The target is a MucR family transcriptional regulator from Rhodobacterales, possibly a single domain of it.

Target sequence: MSGTGAGDGSGRGLRPRPAVPVETSVTPDYIICLETGRKLVLLRRHLRERLNLTPEEYRRKWGLPPEYPMAAPNYARKRAQIYP

Starting antibody Fv, with VH and VL each numbered sequentially: VH: QVQLVQSGGGVVQPGRSLKLSCLASGYSISRSIMNWVKQRPGRGLEWIGRIEAPAGIIHYNQDFKDRFTISRDKSKNTLYLQMNSLRPEDTAVYYCARSYQYTPADWGQGTLVTVSS VL: DIQMTQSPSTLSASVGDRVTITCKASENIENHLSWYQQKPGKAPKLLIYGASNLYTGVPSRFSGSGSGTDFTLTISSLQPDDFATYYCGQSYKPPVTFGQGTKVEVK

Predicted structure:
Amino acid sequence: MSGTGAGDGSGRGLRPRPAVPVETSVTPDYIICLETGRKLVLLRRHLRERLNLTPEEYRRKWGLPPEYPMAAPNYARKRAQIYP
Amino acid sequence: QVQLVQSGGGVVQPGRSLKLSCLASGYSISRSIMNWVKQRPGRGLEWIGRIEAPAGIIHYNQDFKDRFTISRDKSKNTLYLQMNSLRPEDTAVYYCARSYQYTPADWGQGTLVTVSS
Amino acid sequence: DIQMTQSPSTLSASVGDRVTITCKASENIENHLSWYQQKPGKAPKLLIYGASNLYTGVPSRFSGSGSGTDFTLTISSLQPDDFATYYCGQSYKPPVTFGQGTKVEVK
């Protein structure tokens, strides 16, 4: 087992390496799945259908805070405007 | 090597404004979560807020949100803290820090701000 | 806001001692706990992230343990370079918050 360093991966413990750096995985229009590298508007659906993971399991595995989005921010904002 | 070089501090009168700078080298701030942290002399650490890349989402500690603004200039690879309506209790060292996995990890050298008449 | 409480506030120790510092969170933060070392006039230095993971360049005599609300930093054999103030911090939920610090000083 090996870890990754501070520059973009150094100083890591035994956590698996994500498909992209966690810090770059959320863009306004899509989220990149850390497991598969896929760009998605709806991460929750992908986790359920392809990976059999709950959002909580996914967040815990990758050290993500509970507010880490399960849908692209722009998509979530648009839905919230329609259904406040 | 990753480095954060800070500037923009100084002595100012109450009610004035200052803009602190944090220049990054060795990586792009547009791909990083960047934080500001305050430390009063001889005291602990107080988080001001962060800007999350690449979406640019900003989170503020509510204690600072009405007077302090976080911004960045990607072309200059520089993070900023705009501090308005400064008070004597704002006298502190201000650190910028790059997060690793949401944890503030790599810190700048700090910038002293002194607010006194 | 999540409050972080460290114990003890001050600790006197000798080179070679095993040093233990504790940190308690006011609510469950899973493993989103970090430890920092700070010397006078210097920026904080990250030692441990994710409760137990050693950050790059940190000597192996430092270790972290715990989850949920109770966390521990251990220095297995204190060295002269280890006299400093130590802070725990949580990044589970904004605002990021820190403990009040533990000063480790020469006995």

The effect of each mutation, like every structure described here, comes from computational prediction rather than measurement.

## Candidate 1: VH Tyr102

VH Y102K, compared with the starting design, produces looser predicted binding. An aromatic ring in CDR-H3 gives way to a flexible, positively charged chain. Neither version has a reliable placement on the target, so no contact can explain the difference. The starting design remains the current lead.

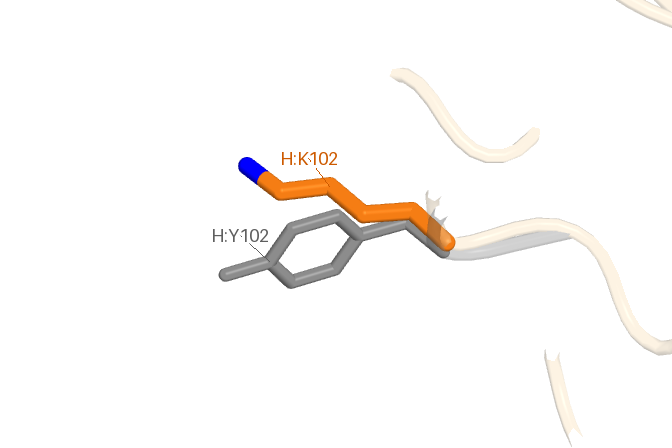
VH Y102K, with the old binder laid onto the new pose: old side chains are gray, new ones orange and target residues blue, though none is close enough to be drawn here. Each close-up shows one of several predicted models, with close polar atoms joined by dashes; only those that persist from model to model count as bonds in the text.

## Candidate 2: VH Arg98 and Tyr100

The binder is changed by VH R98Q+Y100E. What follows for predicted binding is impairment. Removing a positive charge and adding a negative one makes CDR-H3 more acidic. The pose stays uncertain, the two effects cannot be separated, and the pair is dropped.

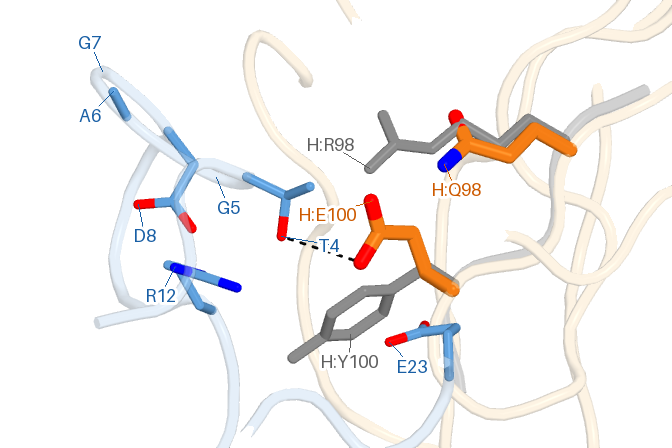
VH R98Q+Y100E, with target residues including Thr4, Asp8, Arg12 and Glu23.

## Candidate 3: VH Ile33 and VL His32

The change is VH I33V + VL H32W, and the predicted verdict is destabilizing for binding. Valine trims a carbon from a CDR-H1 side chain, while tryptophan puts a larger ring system in CDR-L1. With no dependable pose, the cause is unknown, and neither is kept.

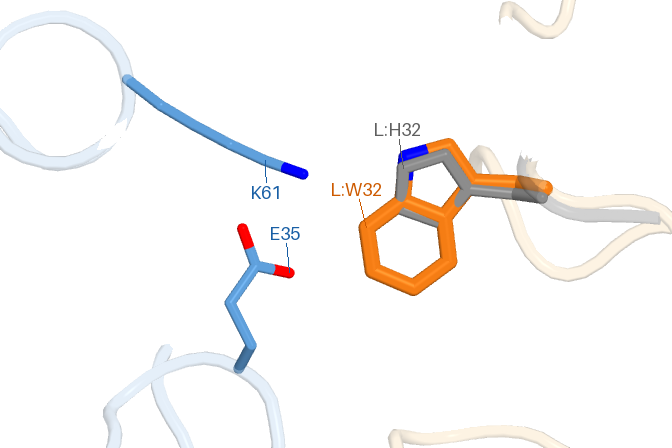
VL H32W, with the old binder laid onto the new pose, beside target Glu35 and Lys61.

## Candidate 4: VL His32 and Asn53

VL H32V+N53W is predicted to disfavor binding to the target. Polar side chains in CDR-L1 and CDR-L2 both become more hydrophobic. Such groups generally help when they have a matching surface to cover, and no convincing fit emerges here. The current lead is unchanged.

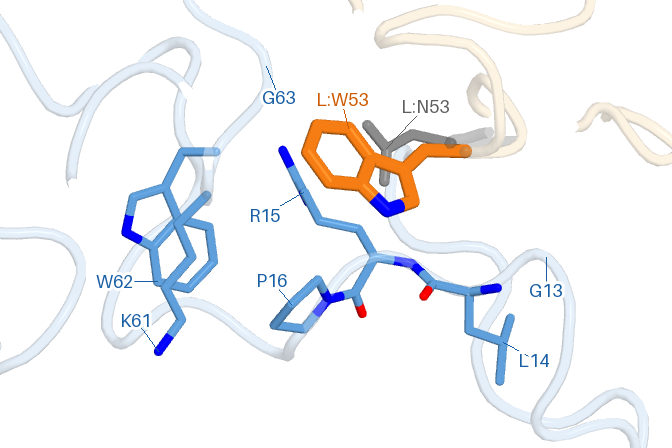
VL N53W, with the old binder laid onto the new pose, near target residues including Arg15, Pro16 and Trp62.

## Candidate 5: VH Tyr100 and VL Tyr55

VH Y100R + VL Y55F, compared with the current lead, gives looser modelled binding. CDR-H3 gains a positive charge and CDR-L2 loses a hydroxyl, and the pose remains unresolved. Both charges have now appeared at VH position 100 in rejected candidates, but always alongside another mutation.

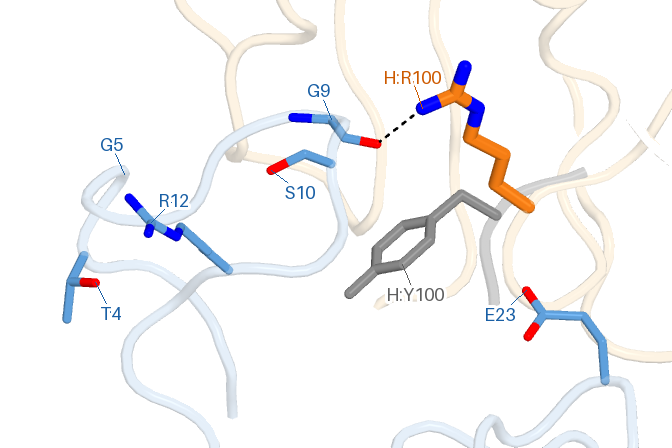
VH Y100R, with target residues including Thr4, Ser10, Arg12 and Glu23.

## Candidate 6: VH Tyr102 and VL Tyr55

The binder receives VH Y102I + VL Y55R, and the expected consequence is impaired binding. Two aromatic rings are lost, one to a branched hydrocarbon in CDR-H3 and one to a charged chain in CDR-L2. There are no trustworthy contacts to interpret, and both tyrosines stay.

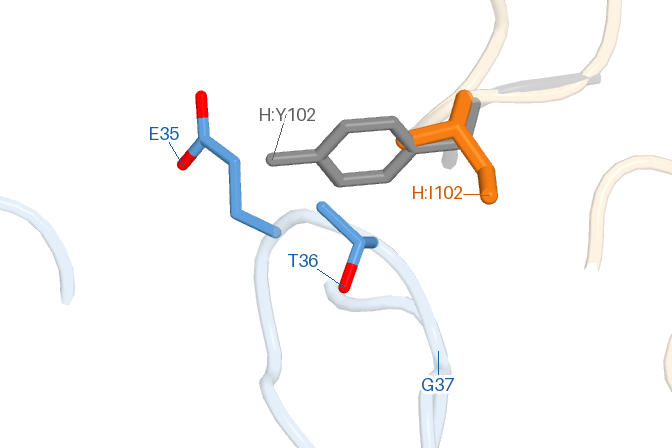
VH Y102I, with the old binder laid onto the new pose, near target Glu35, Thr36 and Gly37.

## Candidate 7: VL Glu30 and Tyr55

The change is VL E30N+Y55H, and the computed verdict is destabilizing for binding. CDR-L1 loses a negative charge, and CDR-L2 takes a smaller, more polar ring. Again the pose is too uncertain to supply a reason, so the starting design is still the current lead.

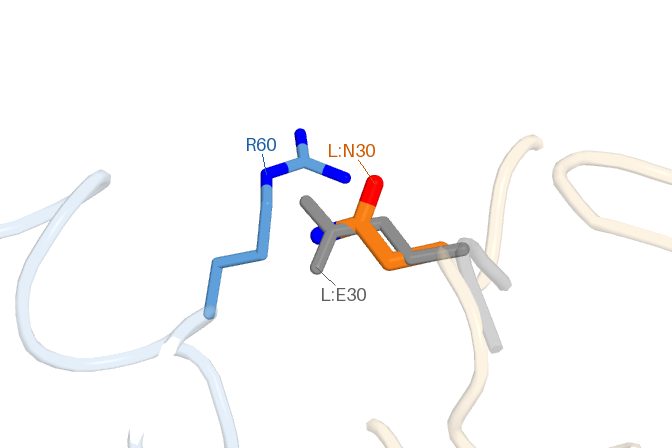
VL E30N beside target Arg60.

## Candidate 8: VH Gln101 and VL His32

VH Q101R + VL H32F is predicted to favor binding to the target. Where there was no reliable pose, a defined one now appears. In CDR-H3, VH Arg101 hydrogen-bonds to the backbone of target Trp62 and uses its own backbone to bond with target Glu23, although it also lies near the like charge of target Arg15.

In CDR-L1, VL Phe32 rests against target Gly63, Leu64 and Pro65, a stretch of loop that plausibly suits a flat, nonpolar ring. Neither mutation can take the credit alone, and both enter the current lead.

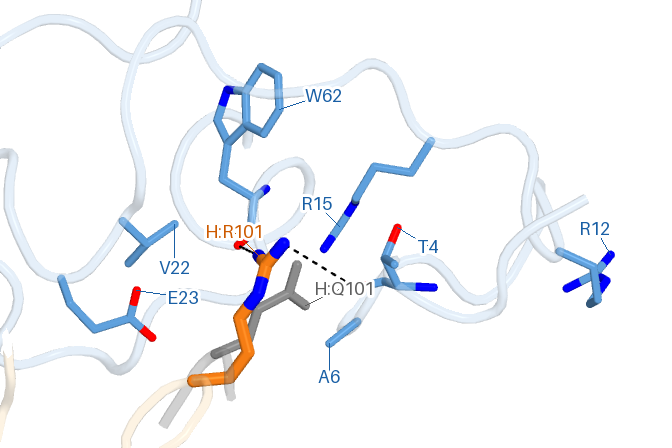
VH Q101R, with target residues including Arg15, Val22, Glu23 and Trp62.

## Candidate 9: VL Asn31 and Tyr92

VL N31Y+Y92R, set against the current lead, produces much looser predicted binding. VL Asn31 in CDR-L1 had no consistent target contact, whereas VL Tyr92 in CDR-L3 lay against target Pro66. The candidate can no longer be placed reliably. Losing a ring-on-proline contact is a plausible cause, but the new bulk at VL position 31 could also matter. Both are discarded.

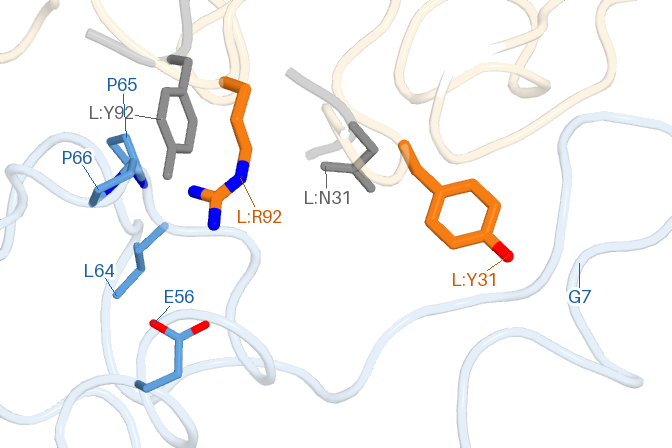
VL N31Y+Y92R, with target residues including Glu56, Leu64, Pro65 and Pro66.

## Candidate 10: VL Tyr49

The binder is changed by VL Y49H, with essentially no net effect on predicted binding. This framework tyrosine only grazed target Ala6; the pose shifts, and the histidine grazes target Gly7 instead. Such a marginal contact probably contributes little with either ring. The current lead keeps tyrosine.

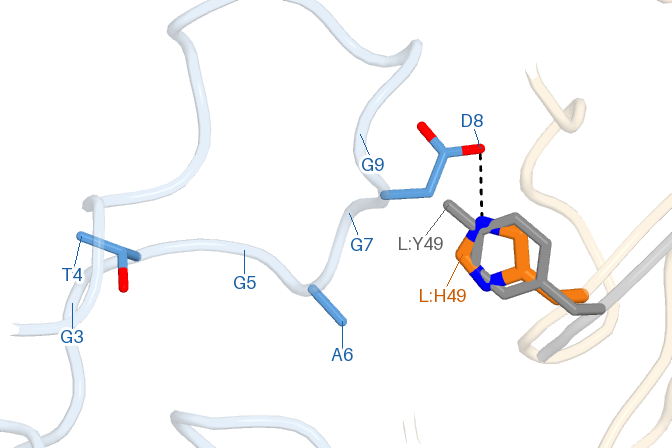
VL Y49H beside the target segment from Gly3 to Gly9.

## Candidate 11: VH Arg50

The change is VH R50L, and the predicted verdict is strongly destabilizing for binding. VH Arg50 in CDR-H2 formed a salt bridge with target Glu67. Leucine offers that carboxylate neither charge nor hydrogen bonds, and the defined pose disappears. Since this is a single mutation, it is good evidence that the arginine anchors the modelled complex, and arginine stays.

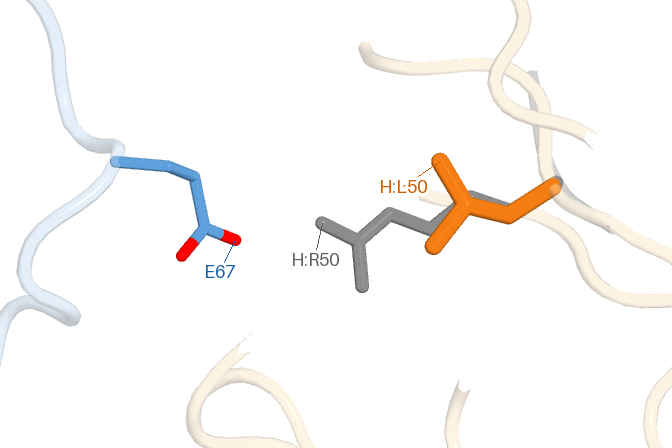
VH R50L, laid onto the earlier design's pose, with target Glu67.

## Candidate 12: VH Pro54

VH P54L is predicted to strongly favor binding to the target. The CDR-H2 proline touched target Thr24, Val26 and Thr27, and leucine retains the two threonines. Elsewhere, VH Ala55 loses contact with target Pro28, while VL Pro94 comes against target Glu67.

These contacts do not readily explain so large a gain. Leucine may fit the threonine methyl groups better, or removing proline may let the loop relax. The mutation joins the current lead.

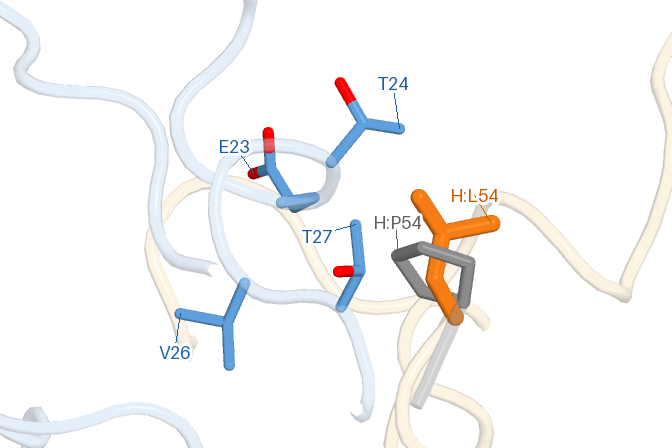
VH P54L, with target Glu23, Thr24, Val26 and Thr27.

## Candidate 13: VH Leu54 and VL Phe32

VH L54E + VL F32Y, compared with the current lead, yields much looser computed binding. VH Glu54 still meets target Thr24 and Thr27. VL Tyr32 keeps the contacts with target Gly63, Leu64 and Pro65 and adds a hydrogen bond to the Leu64 backbone. The pose shifts, and VH Glu52 moves away from the like charge of target Glu67.

On contacts alone, this looks harmless or even helpful. One possible explanation is the cost of stripping water from a new carboxylate or hydroxyl, but neither mutation is isolated. Both are rejected.

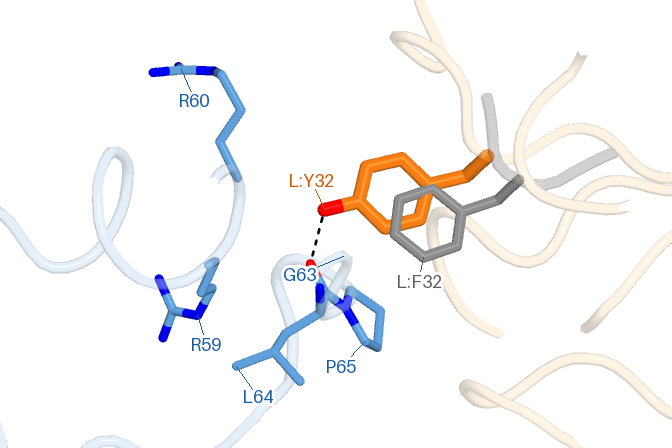
VL F32Y, with target Arg59, Arg60, Gly63, Leu64 and Pro65.

## Candidate 14: VH Arg101

The binder takes VH R101V, and what follows is impaired predicted binding. Valine keeps the backbone hydrogen bond to target Glu23, touches target Val22 and removes the like-charge pairing with target Arg15. VH Tyr102 also gains contact with target Glu67. However, the hydrogen bond to the target Trp62 backbone is gone, which suggests that arginine's long polar reach outweighs these gains. Arginine is retained.

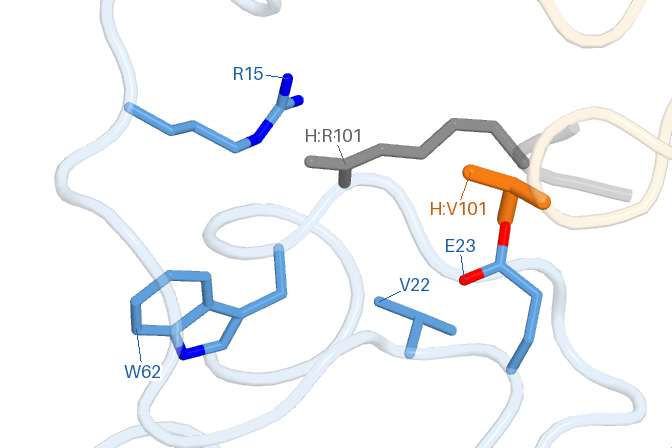
VH R101V, with target Arg15, Val22, Glu23 and Trp62.

## Candidate 15: VH Arg50 and VL Ser91

The change is VH R50S + VL S91L, and the modelled verdict is strongly destabilizing for binding. Serine cannot reproduce the VH Arg50 salt bridge to target Glu67, and leucine enlarges a CDR-L3 residue that only brushed target Pro65. No reliable pose survives. Given candidate 11, losing the arginine could be enough, so little can be concluded about the leucine. Neither is kept.

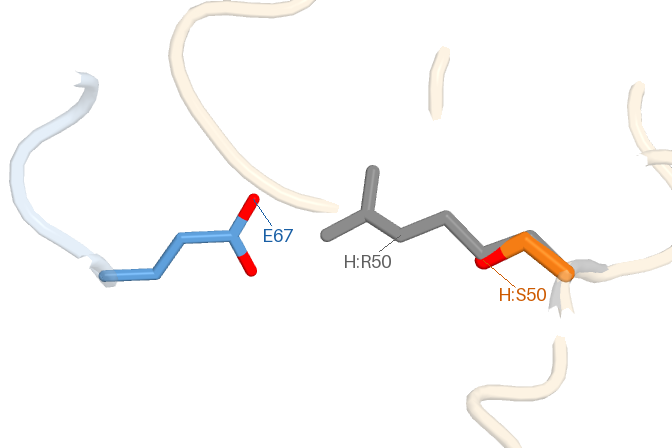
VH R50S, laid onto the earlier design's pose, with target Glu67.

## Candidate 16: VH Ile33 and Tyr100

VH I33M+Y100A is predicted to favor binding to the target. VH Ile33 made glancing contact with target Glu23, whereas methionine has no persistent partner. VH Tyr100 lay against target Thr4, whereas alanine just reaches Glu23.

The pose shifts, bringing VH Arg101 against target Val22 and VH Tyr102 against target Glu67. Removing the bulky ring may let CDR-H3 settle more closely, though methionine's share is unknown. Both mutations are carried forward.

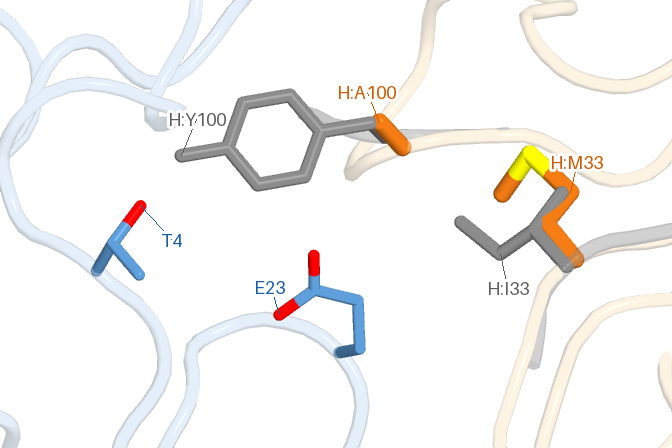
VH I33M+Y100A, with target Thr4 and Glu23.

## The resulting design and what the target wants

Candidate 16 is the best overall, carrying VH I33M+P54L+Y100A+Q101R and VL H32F. Its modelled interface is confident, and its predicted binding is far better than that of the starting design.

Final sequence: VH: QVQLVQSGGGVVQPGRSLKLSCLASGYSISRSMMNWVKQRPGRGLEWIGRIEALAGIIHYNQDFKDRFTISRDKSKNTLYLQMNSLRPEDTAVYYCARSARYTPADWGQGTLVTVSS VL: DIQMTQSPSTLSASVGDRVTITCKASENIENFLSWYQQKPGKAPKLLIYGASNLYTGVPSRFSGSGSGTDFTLTISSLQPDDFATYYCGQSYKPPVTFGQGTKVEVK

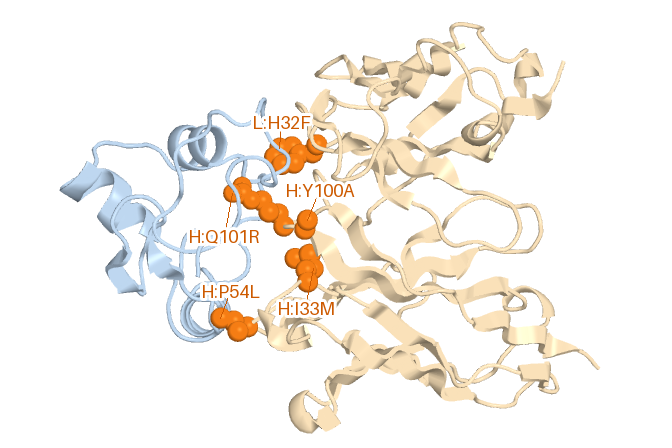
The whole final complex, with the target pale blue, the binder pale orange and side chains that differ from the start as orange spheres.

The predictions favor a binder that spans two mostly loop regions of the target, Val22 to Thr27 and Trp62 to Tyr68. Single mutations give the clearest support for three VH positions: arginine at 50 to pair with target Glu67, leucine at 54 against target Thr24 and Thr27, and arginine at 101 to reach the target Trp62 backbone while contacting Val22 and Glu23.

Aromatic rings cover the target's proline-containing loop, although their individual contributions are less certain. VL Phe32 meets target Gly63 to Pro65, VL Tyr92 meets Pro66, and VH Tyr102 meets Pro65, Glu67 and Tyr68. VH Arg31 on target Thr24 and VH Ile57 on target Pro73 add untested contacts, and VH Glu52 remains near the like charge of target Glu67.

The predictions argue against removing the charge at VH position 50 or shortening VH Arg101 to valine. More tentatively, because the evidence comes from paired mutations, they favor a small residue at VH position 100 and disfavor adding charge at VH 54 or VL 92, or a hydroxyl at VL 32.